# Reading a nanobody interface on an Imm8 immunity protein

The target is an Imm8 family immunity protein from Saccharibacillus, possibly just one domain of it. The site spans a patch of strands, a neighboring helix and nearby loops, and the binder is a 113-residue nanobody. All structures and outcomes here are model predictions, so experiments could tell a different story.

Target sequence: MLKPELQSFTVAQESCGEEADDFLIQIELDIGAESMQGSETFVIDVISPTRLEKTLELNETEFGRGMLITRNYDVSRVRSSIQKRLQTCSGETWAEIASNLSKYFRWEYD

Starting nanobody: EVQLVESGGGVVQPGGSLRLSCVASRILSVLDNRAWYRQTPGNQRDWLATIYSGGNTKYADSVKGRFTVSRDNAKNTVYLQMNSLRPEDTALYYCRDENFDYWGQGTLVTVSS

Here is the predicted structure of the unmutated complex.
């Protein structure tokens, strides 16, 4: 089984409200595997419950794929949660790993 | 780097129509809410319309019934269809990403006989 490896973690975009618990962050992840040269880029939105509630007042409903919902703006905790999720996304080929990653993250070229 | 690019502006006679496009250079957010604004010299930008990621739309009273916003998610594009144009619609038209507050460079619409 090949394991996904996080090669880069970047806070690409950030929107913070007046309250500390009102935020939306976009994280770019470069993810590869042990046998792979290079990486592919994935994206996830990290959103607080307060920000999500404000968004739903406008949108009414939203599908949750590509979101990490967290109470606090804590980049270290977010990184740790992503690393733990990656551990569940192993596969025999990169295609299988990428398929598993796509359950939680969005591929830049989708 | 994320960019919003407006296009489709031009010169048109009163009563005419134009279709503006707003292309995003990459996926901005799952919550892709985009809005159209316009600005005349010396004034603040006026909100015109918003389209939400789920497809719901809202319009300013000044353009209701004449302007329609739509989206093509496959092309990462939002459109503004402007009908029954009036000289008062002459302005620089901007696209905005409402999550991260990105603005395009604008596209000029001139309604003149």
């Amino acid at each position: 089984m090949l394991k996904p490896e996080l090669q880069s973690f970047t806070v690409a975009q950030e929107s913070c409200g007046e309250e500390a618990d009102d935020f939306l962050i976009q994280i770019e992840l470069d993810i590869g595997a042990e046998s792979m040269q290079g990486s592919e880029t994935f994206v996830i939105d990290v959103i607080s419950p307060t920000r999500l509630e404000k968004t739903l007042e406008l949108n009414e409903t939203e599908f949750g794929r590509g979101m990490l919902i967290t109470r606090n703006y804590d980049v270290s905790r977010v990184r740790s949660s992503i690393q733990k999720r990656l551990q569940t996304c192993s596969g025999e080929t990169w295609a299988e790993i990428a398929s598993n990653l796509s359950k939680y993250f969005r591929w830049e070229y989708d | 780097e994320v960019q919003l690019v407006e296009s489709g502006g031009g010169v048109v006679q009163p009563g005419g129509s134009l279709r503006l496009s707003c292309v995003a250079s990459r996926i901005l957010s799952v919550l892709d809410n985009r809005a159209w604004y316009r600005q005349t010299p010396g004034n603040q930008r006026d909100w015109l319309a918003t389209i939400y990621s789920g497809g719901n739309t809202k319009y300013a009273d000044s353009v209701k019934g004449r302007f329609t916003v739509s989206r093509d998610n496959a092309k990462n594009t939002v459109y503004l269809q402007m009908n029954s144009l009036r000289p008062e619609d002459t302005a620089l038209y901007y696209c905005r990403d409402e999550n991260f507050d990105y603005w395009g460079q604008g596209t000029l619409v001139t309604v003149s006989s």

Numbering runs sequentially along each chain and follows no antibody scheme. Every mutation is in the binder, and each variant is built on and compared with the best design so far, the incumbent.

## The helix and the strand patch

The first variant is L31M/G54N. In CDR1, Leu31 rests against the target's Glu62 and Met67, while Gly54 in CDR2 has no lasting contact. The pair is computed to be favorable and becomes the incumbent. Met31 also reaches the target's Ile47, Leu52 and Thr55, and Asn54 hydrogen bonds to Thr61 and the backbone of Asn59. Either the longer reach or the new bonds could be responsible.

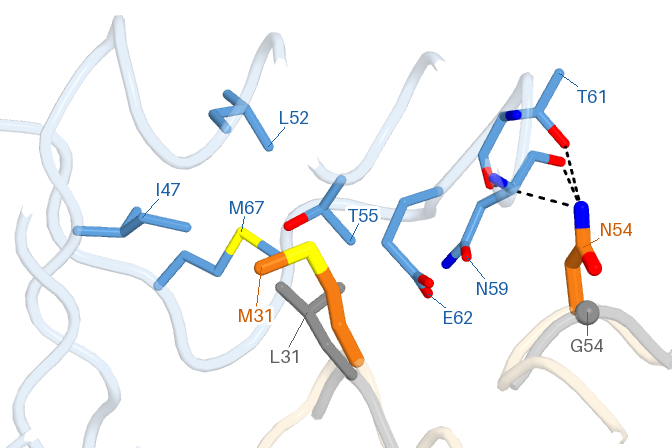
L31M/G54N near the target's Ile47, Thr55, Asn59, Thr61 and Met67, with old side chains gray, new ones orange and target residues blue. The close-ups each come from a single predicted structure, whose polar contacts are dashed; the text goes by what most predictions agree on, which may be fewer bonds.

Next comes L28D/F100T. The backbone of Leu28 bonds to the target's Gln26 and Arg106, and Phe100 in CDR3 covers its Gln13, Glu14, Ser15 and Leu24. This variant ranks far worse, with no reliable placement on the target. Losing the ring could be costly, as could adding a charge, but the two are not separated here.

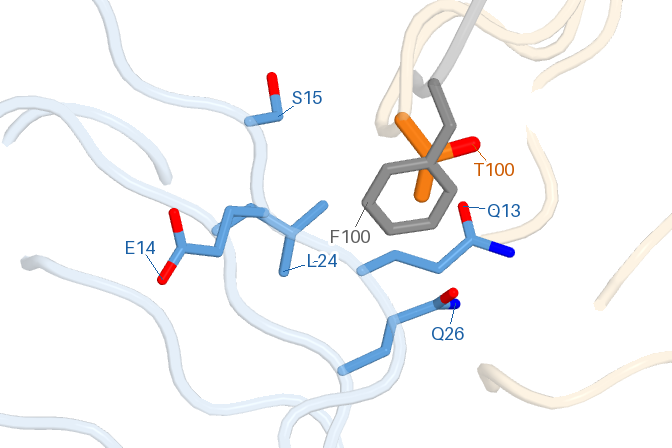
F100T with the target's Gln13, Glu14, Ser15, Leu24 and Gln26.

N54Y replaces the asparagine that bonds to the target's Asn59 and Thr61. It underperforms in silico. Tyrosine lies against the target's Thr61 and Phe63 without those bonds, and the binder's Ser53 loses its own bond to Asn59. Ring contact appears a poor substitute for a small polar network.

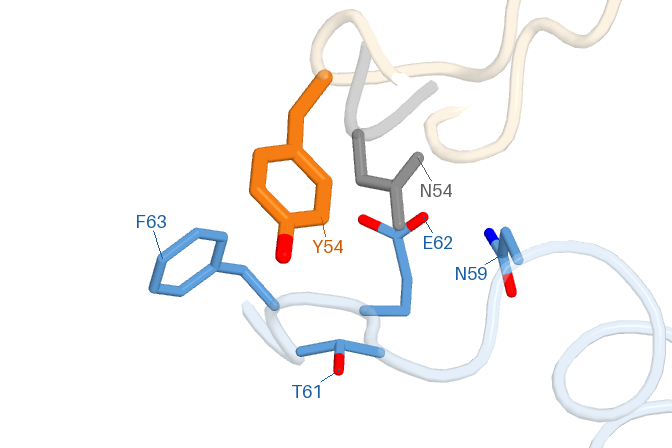
N54Y with the target's Asn59, Thr61, Glu62 and Phe63.

Next door, S53Q changes a serine that hydrogen bonds to the target's Asn59 and Glu62. The variant is predicted to bind more weakly. Glutamine only grazes Glu62, and is probably too long to put its polar group where the hydroxyl sits.

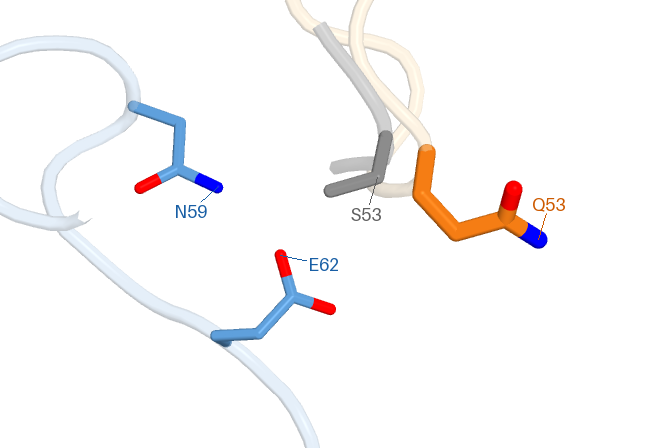
S53Q beside the target's Asn59 and Glu62.

F100I swaps the ring over the target's Gln13 to Ser15 and Leu24 for a branched aliphatic group. It is computed to be strongly unfavorable, and the complex has no dependable arrangement. Hydrophobicity alone seems insufficient, perhaps because this patch suits a broad, flat side chain.

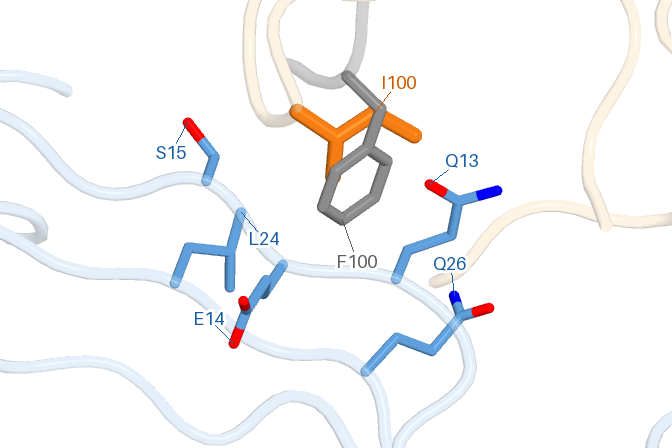
F100I with the target's Gln13, Glu14, Ser15, Leu24 and Gln26.

S53P returns to the serine bonded to the target's Asn59 and Glu62. The result ranks far worse. Proline hardly meets either residue, and several CDR1 contacts disappear. It cannot donate a hydrogen bond, and its rigid ring may also distort the loop.

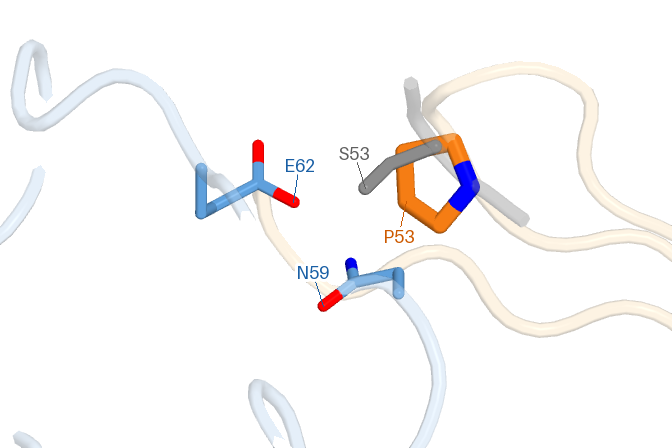
S53P beside the target's Asn59 and Glu62.

## CDR1 and its neighbors

In I27Y/F100I, Ile27 starts against the target's Val43 and Arg106, and Phe100 on the strand patch. The combination underperforms badly in silico. Of these partners, Tyr27 keeps only Val43 and Ile100 only Gln13, while the binder's Tyr102 lets go of Gln13. Since F100I is already very damaging alone, this says little about tyrosine at 27.

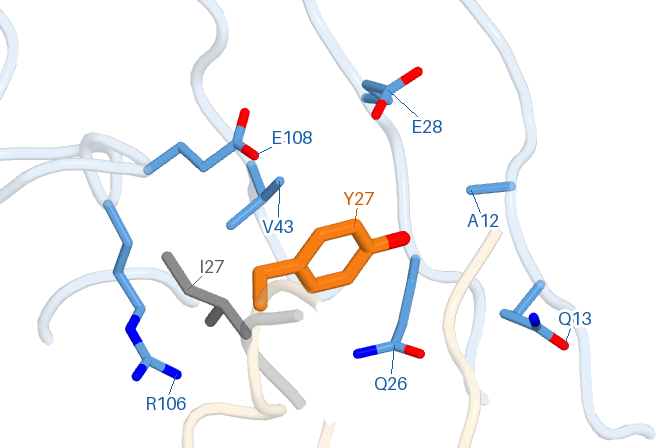
I27Y with the target's Gln26, Glu28, Val43, Arg106 and Glu108.

S29R/N54G alters Ser29, which hydrogen bonds to the target's Asp45, and Asn54, which bonds to its Asn59 and Thr61. Much weaker binding is predicted. Arg29 makes a backbone bond to the target's Arg106 but no salt bridge with Asp45, and Gly54 merely brushes the target's Phe63. Losing polar anchors in both loops is a plausible cause.

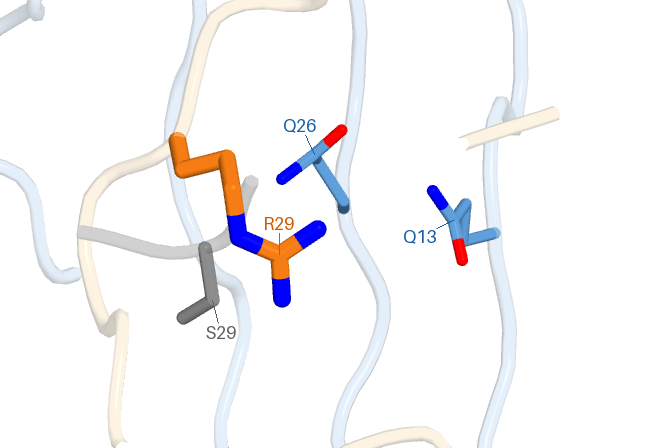
S29R near the target's Gln13 and Gln26, with the old binder laid onto the new pose.

S29R alone changes just the serine bonded to the target's Asp45. It ranks worse, though by less than the pair, which suggests that Asn54 contributes. Arginine only skims the target, and the binder's Ile27 and Leu28 lose their hold on Arg106. Despite a charge complementary to Asp45, it seems too large for the spot.

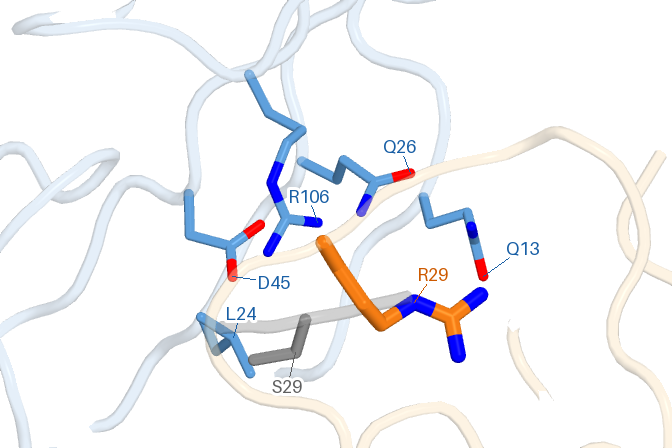
S29R with the target's Gln13, Leu24, Gln26, Asp45 and Arg106.

V30F enlarges a valine that bonds through its backbone to the target's Asp45 and touches Glu62, Gly66, Met67 and Arg106. The variant outperforms in silico and takes over as incumbent. Phe30 gives up that bond and settles against the target's Arg65, Gly66, Phe105 and Arg106. The ring likely benefits from the room beside glycine and from the long arginine side chains.

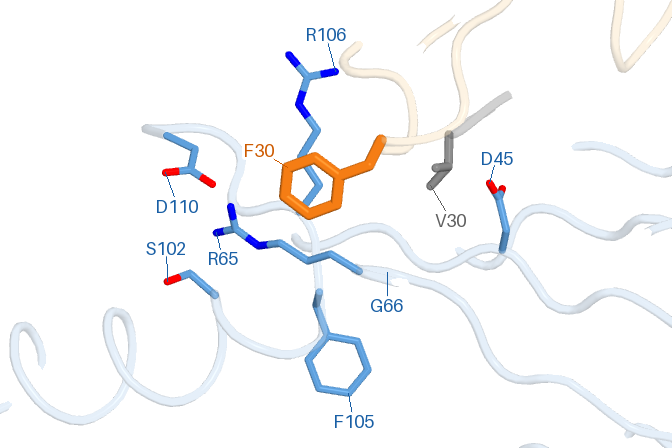
V30F with the target's Asp45, Arg65, Gly66, Phe105 and Arg106.

F30I/M31L changes that ring along with Met31, which now touches the target's Leu24, Asp45, Ile47, Glu62 and Met67. This is computed to be highly unfavorable. Ile30 recovers the backbone bond to Asp45 but leaves Gly66, Phe105 and Arg106, and Leu31 no longer reaches Leu24, Asp45 or Ile47. Both side chains may fill their spaces less well, and their shares of the loss are unknown.

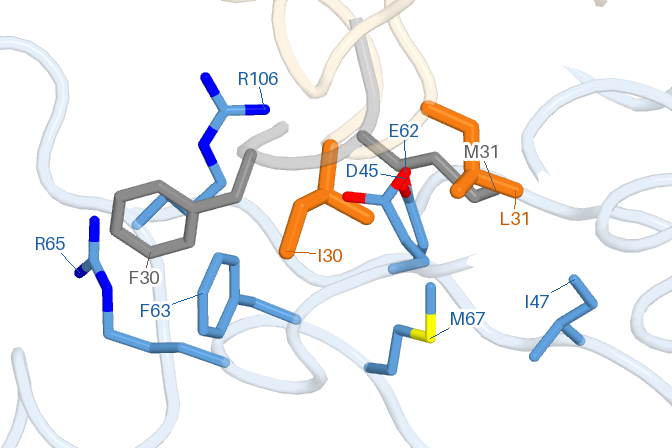
F30I/M31L with the target's Asp45, Ile47, Glu62, Arg65, Met67 and Arg106.

L28G/Y102R involves Leu28, whose backbone bonds to the target's Arg106, and Tyr102 in CDR3, which lies against and bonds to its Gln13. Predicted to bind more tightly, this variant is the new incumbent. Both replacements keep those interactions, and the binder's Ile27 gains contact with the target's Arg106 and Trp107. Glycine may let CDR1 settle closer, but neither mutation is tested alone.

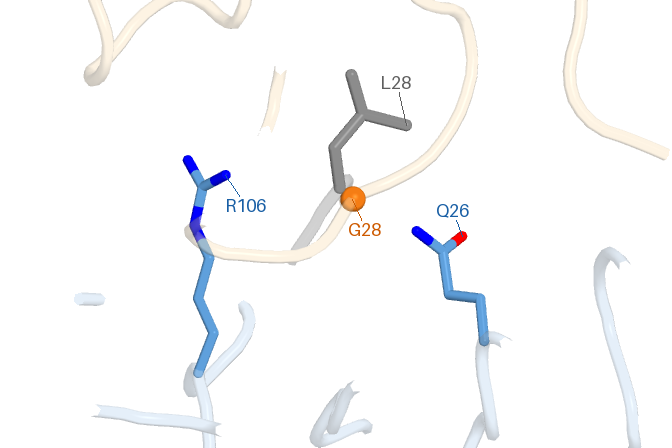
L28G near the target's Gln26 and Arg106.

F30R/F100L replaces two rings, one against the target's Arg65, Gly66 and Arg106, the other on the strand patch. The design ranks far worse and cannot be placed with confidence. Arg30 might be repelled by the target's arginines, and Leu100 lacks a flat face, so either could be at fault.

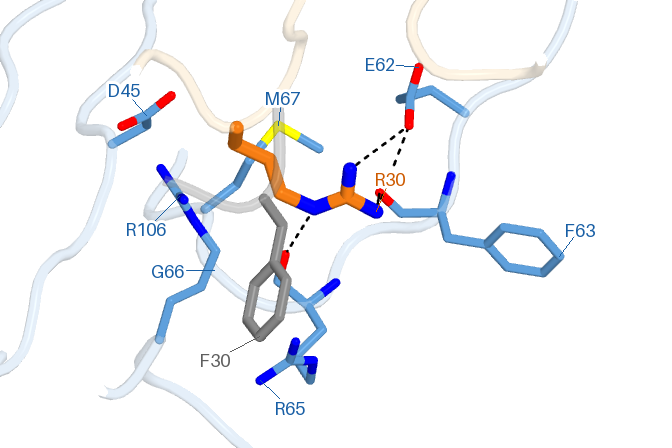
F30R with the target's Asp45, Glu62, Arg65, Gly66 and Arg106.

## Helix face and strand face

N33F changes a CDR1 asparagine with no persistent target contact. The mutation is computed to be favorable and is carried forward. Phe33 lies against Thr55 and Asn59 on the target's helix, and the binder's Ser29 gains a bond to the target's Gln26. Covering more helix apparently outweighs the loss of a backbone bond from the binder's Asn99 to the target's Ser15.

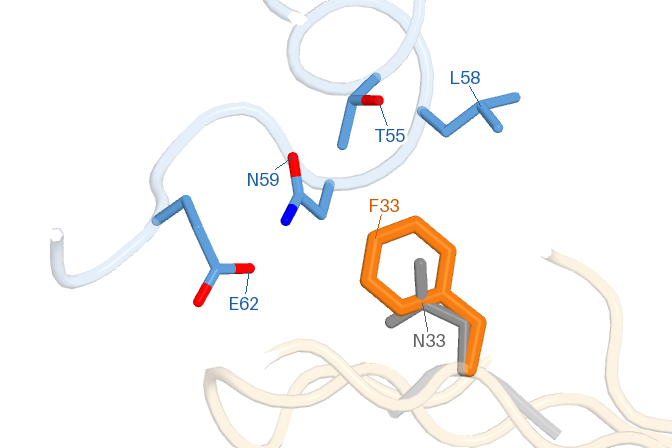
N33F with the target's Thr55, Leu58, Asn59 and Glu62.

F100H puts a smaller, polar ring in place of the one spanning the target's Gln13 to Ser15, Leu24 and Gln26. It is predicted to bind far more weakly. His100 bonds to the target's Asp45 and, through a backbone bond, to Gln13, but leaves Glu14 and Ser15. The binder's Asn54 also loses bonds to the target's backbone. Together with isoleucine, this suggests the position needs both a ring and nonpolar character.

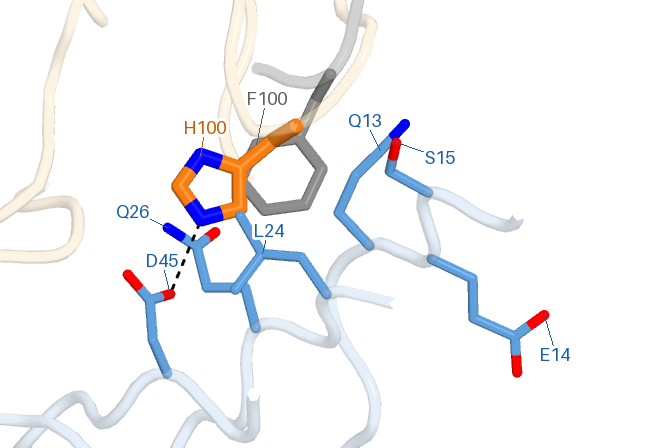
F100H with the target's Gln13, Glu14, Ser15, Leu24, Gln26 and Asp45.

F33L shrinks the side chain resting on the target's Thr55 and Asn59. The variant underperforms in silico. Like the original asparagine, leucine makes no sustained contact, so reaching the helix probably takes a larger group.

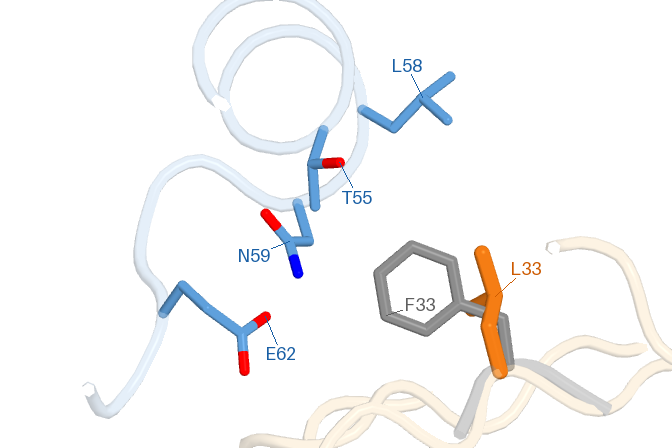
F33L with the target's Thr55, Leu58, Asn59 and Glu62.

## The whole interface

The best design overall is the N33F variant, which carries L28G/V30F/L31M/N33F/G54N/Y102R. It ranks far better than the start, and its interface is predicted with confidence.

Final nanobody: EVQLVESGGGVVQPGGSLRLSCVASRIGSFMDFRAWYRQTPGNQRDWLATIYSNGNTKYADSVKGRFTVSRDNAKNTVYLQMNSLRPEDTALYYCRDENFDRWGQGTLVTVSS

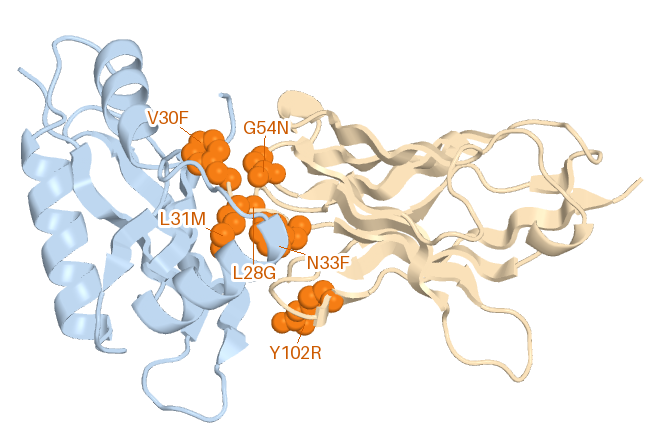
The final complex, with the target pale blue, the binder pale orange and side chains that differ from the start as orange spheres.

The predictions favor phenylalanine at three binder positions: 100 on the target's strand patch around Gln13 and Leu24, 30 between its Arg65 and Arg106, and 33 against its helix. They also favor small polar residues, with Ser29 bonding to the target's Asp45, Ser53 to Glu62, and Asn54 to Asn59 and Thr61.

Met31, Gly28 and Arg102 belong to better-ranked designs, though each arrives with a partner mutation. The binder's Arg26 salt bridge to the target's Glu28 and its Tyr52 contact with the helix are present at both start and finish, but go untested.

The predictions argue against long or bulky replacements at 29, 53 and 54, proline at 53, and smaller side chains at 30 and 33. Above all, they favor keeping Phe100, since every variant that replaces it ranks far worse.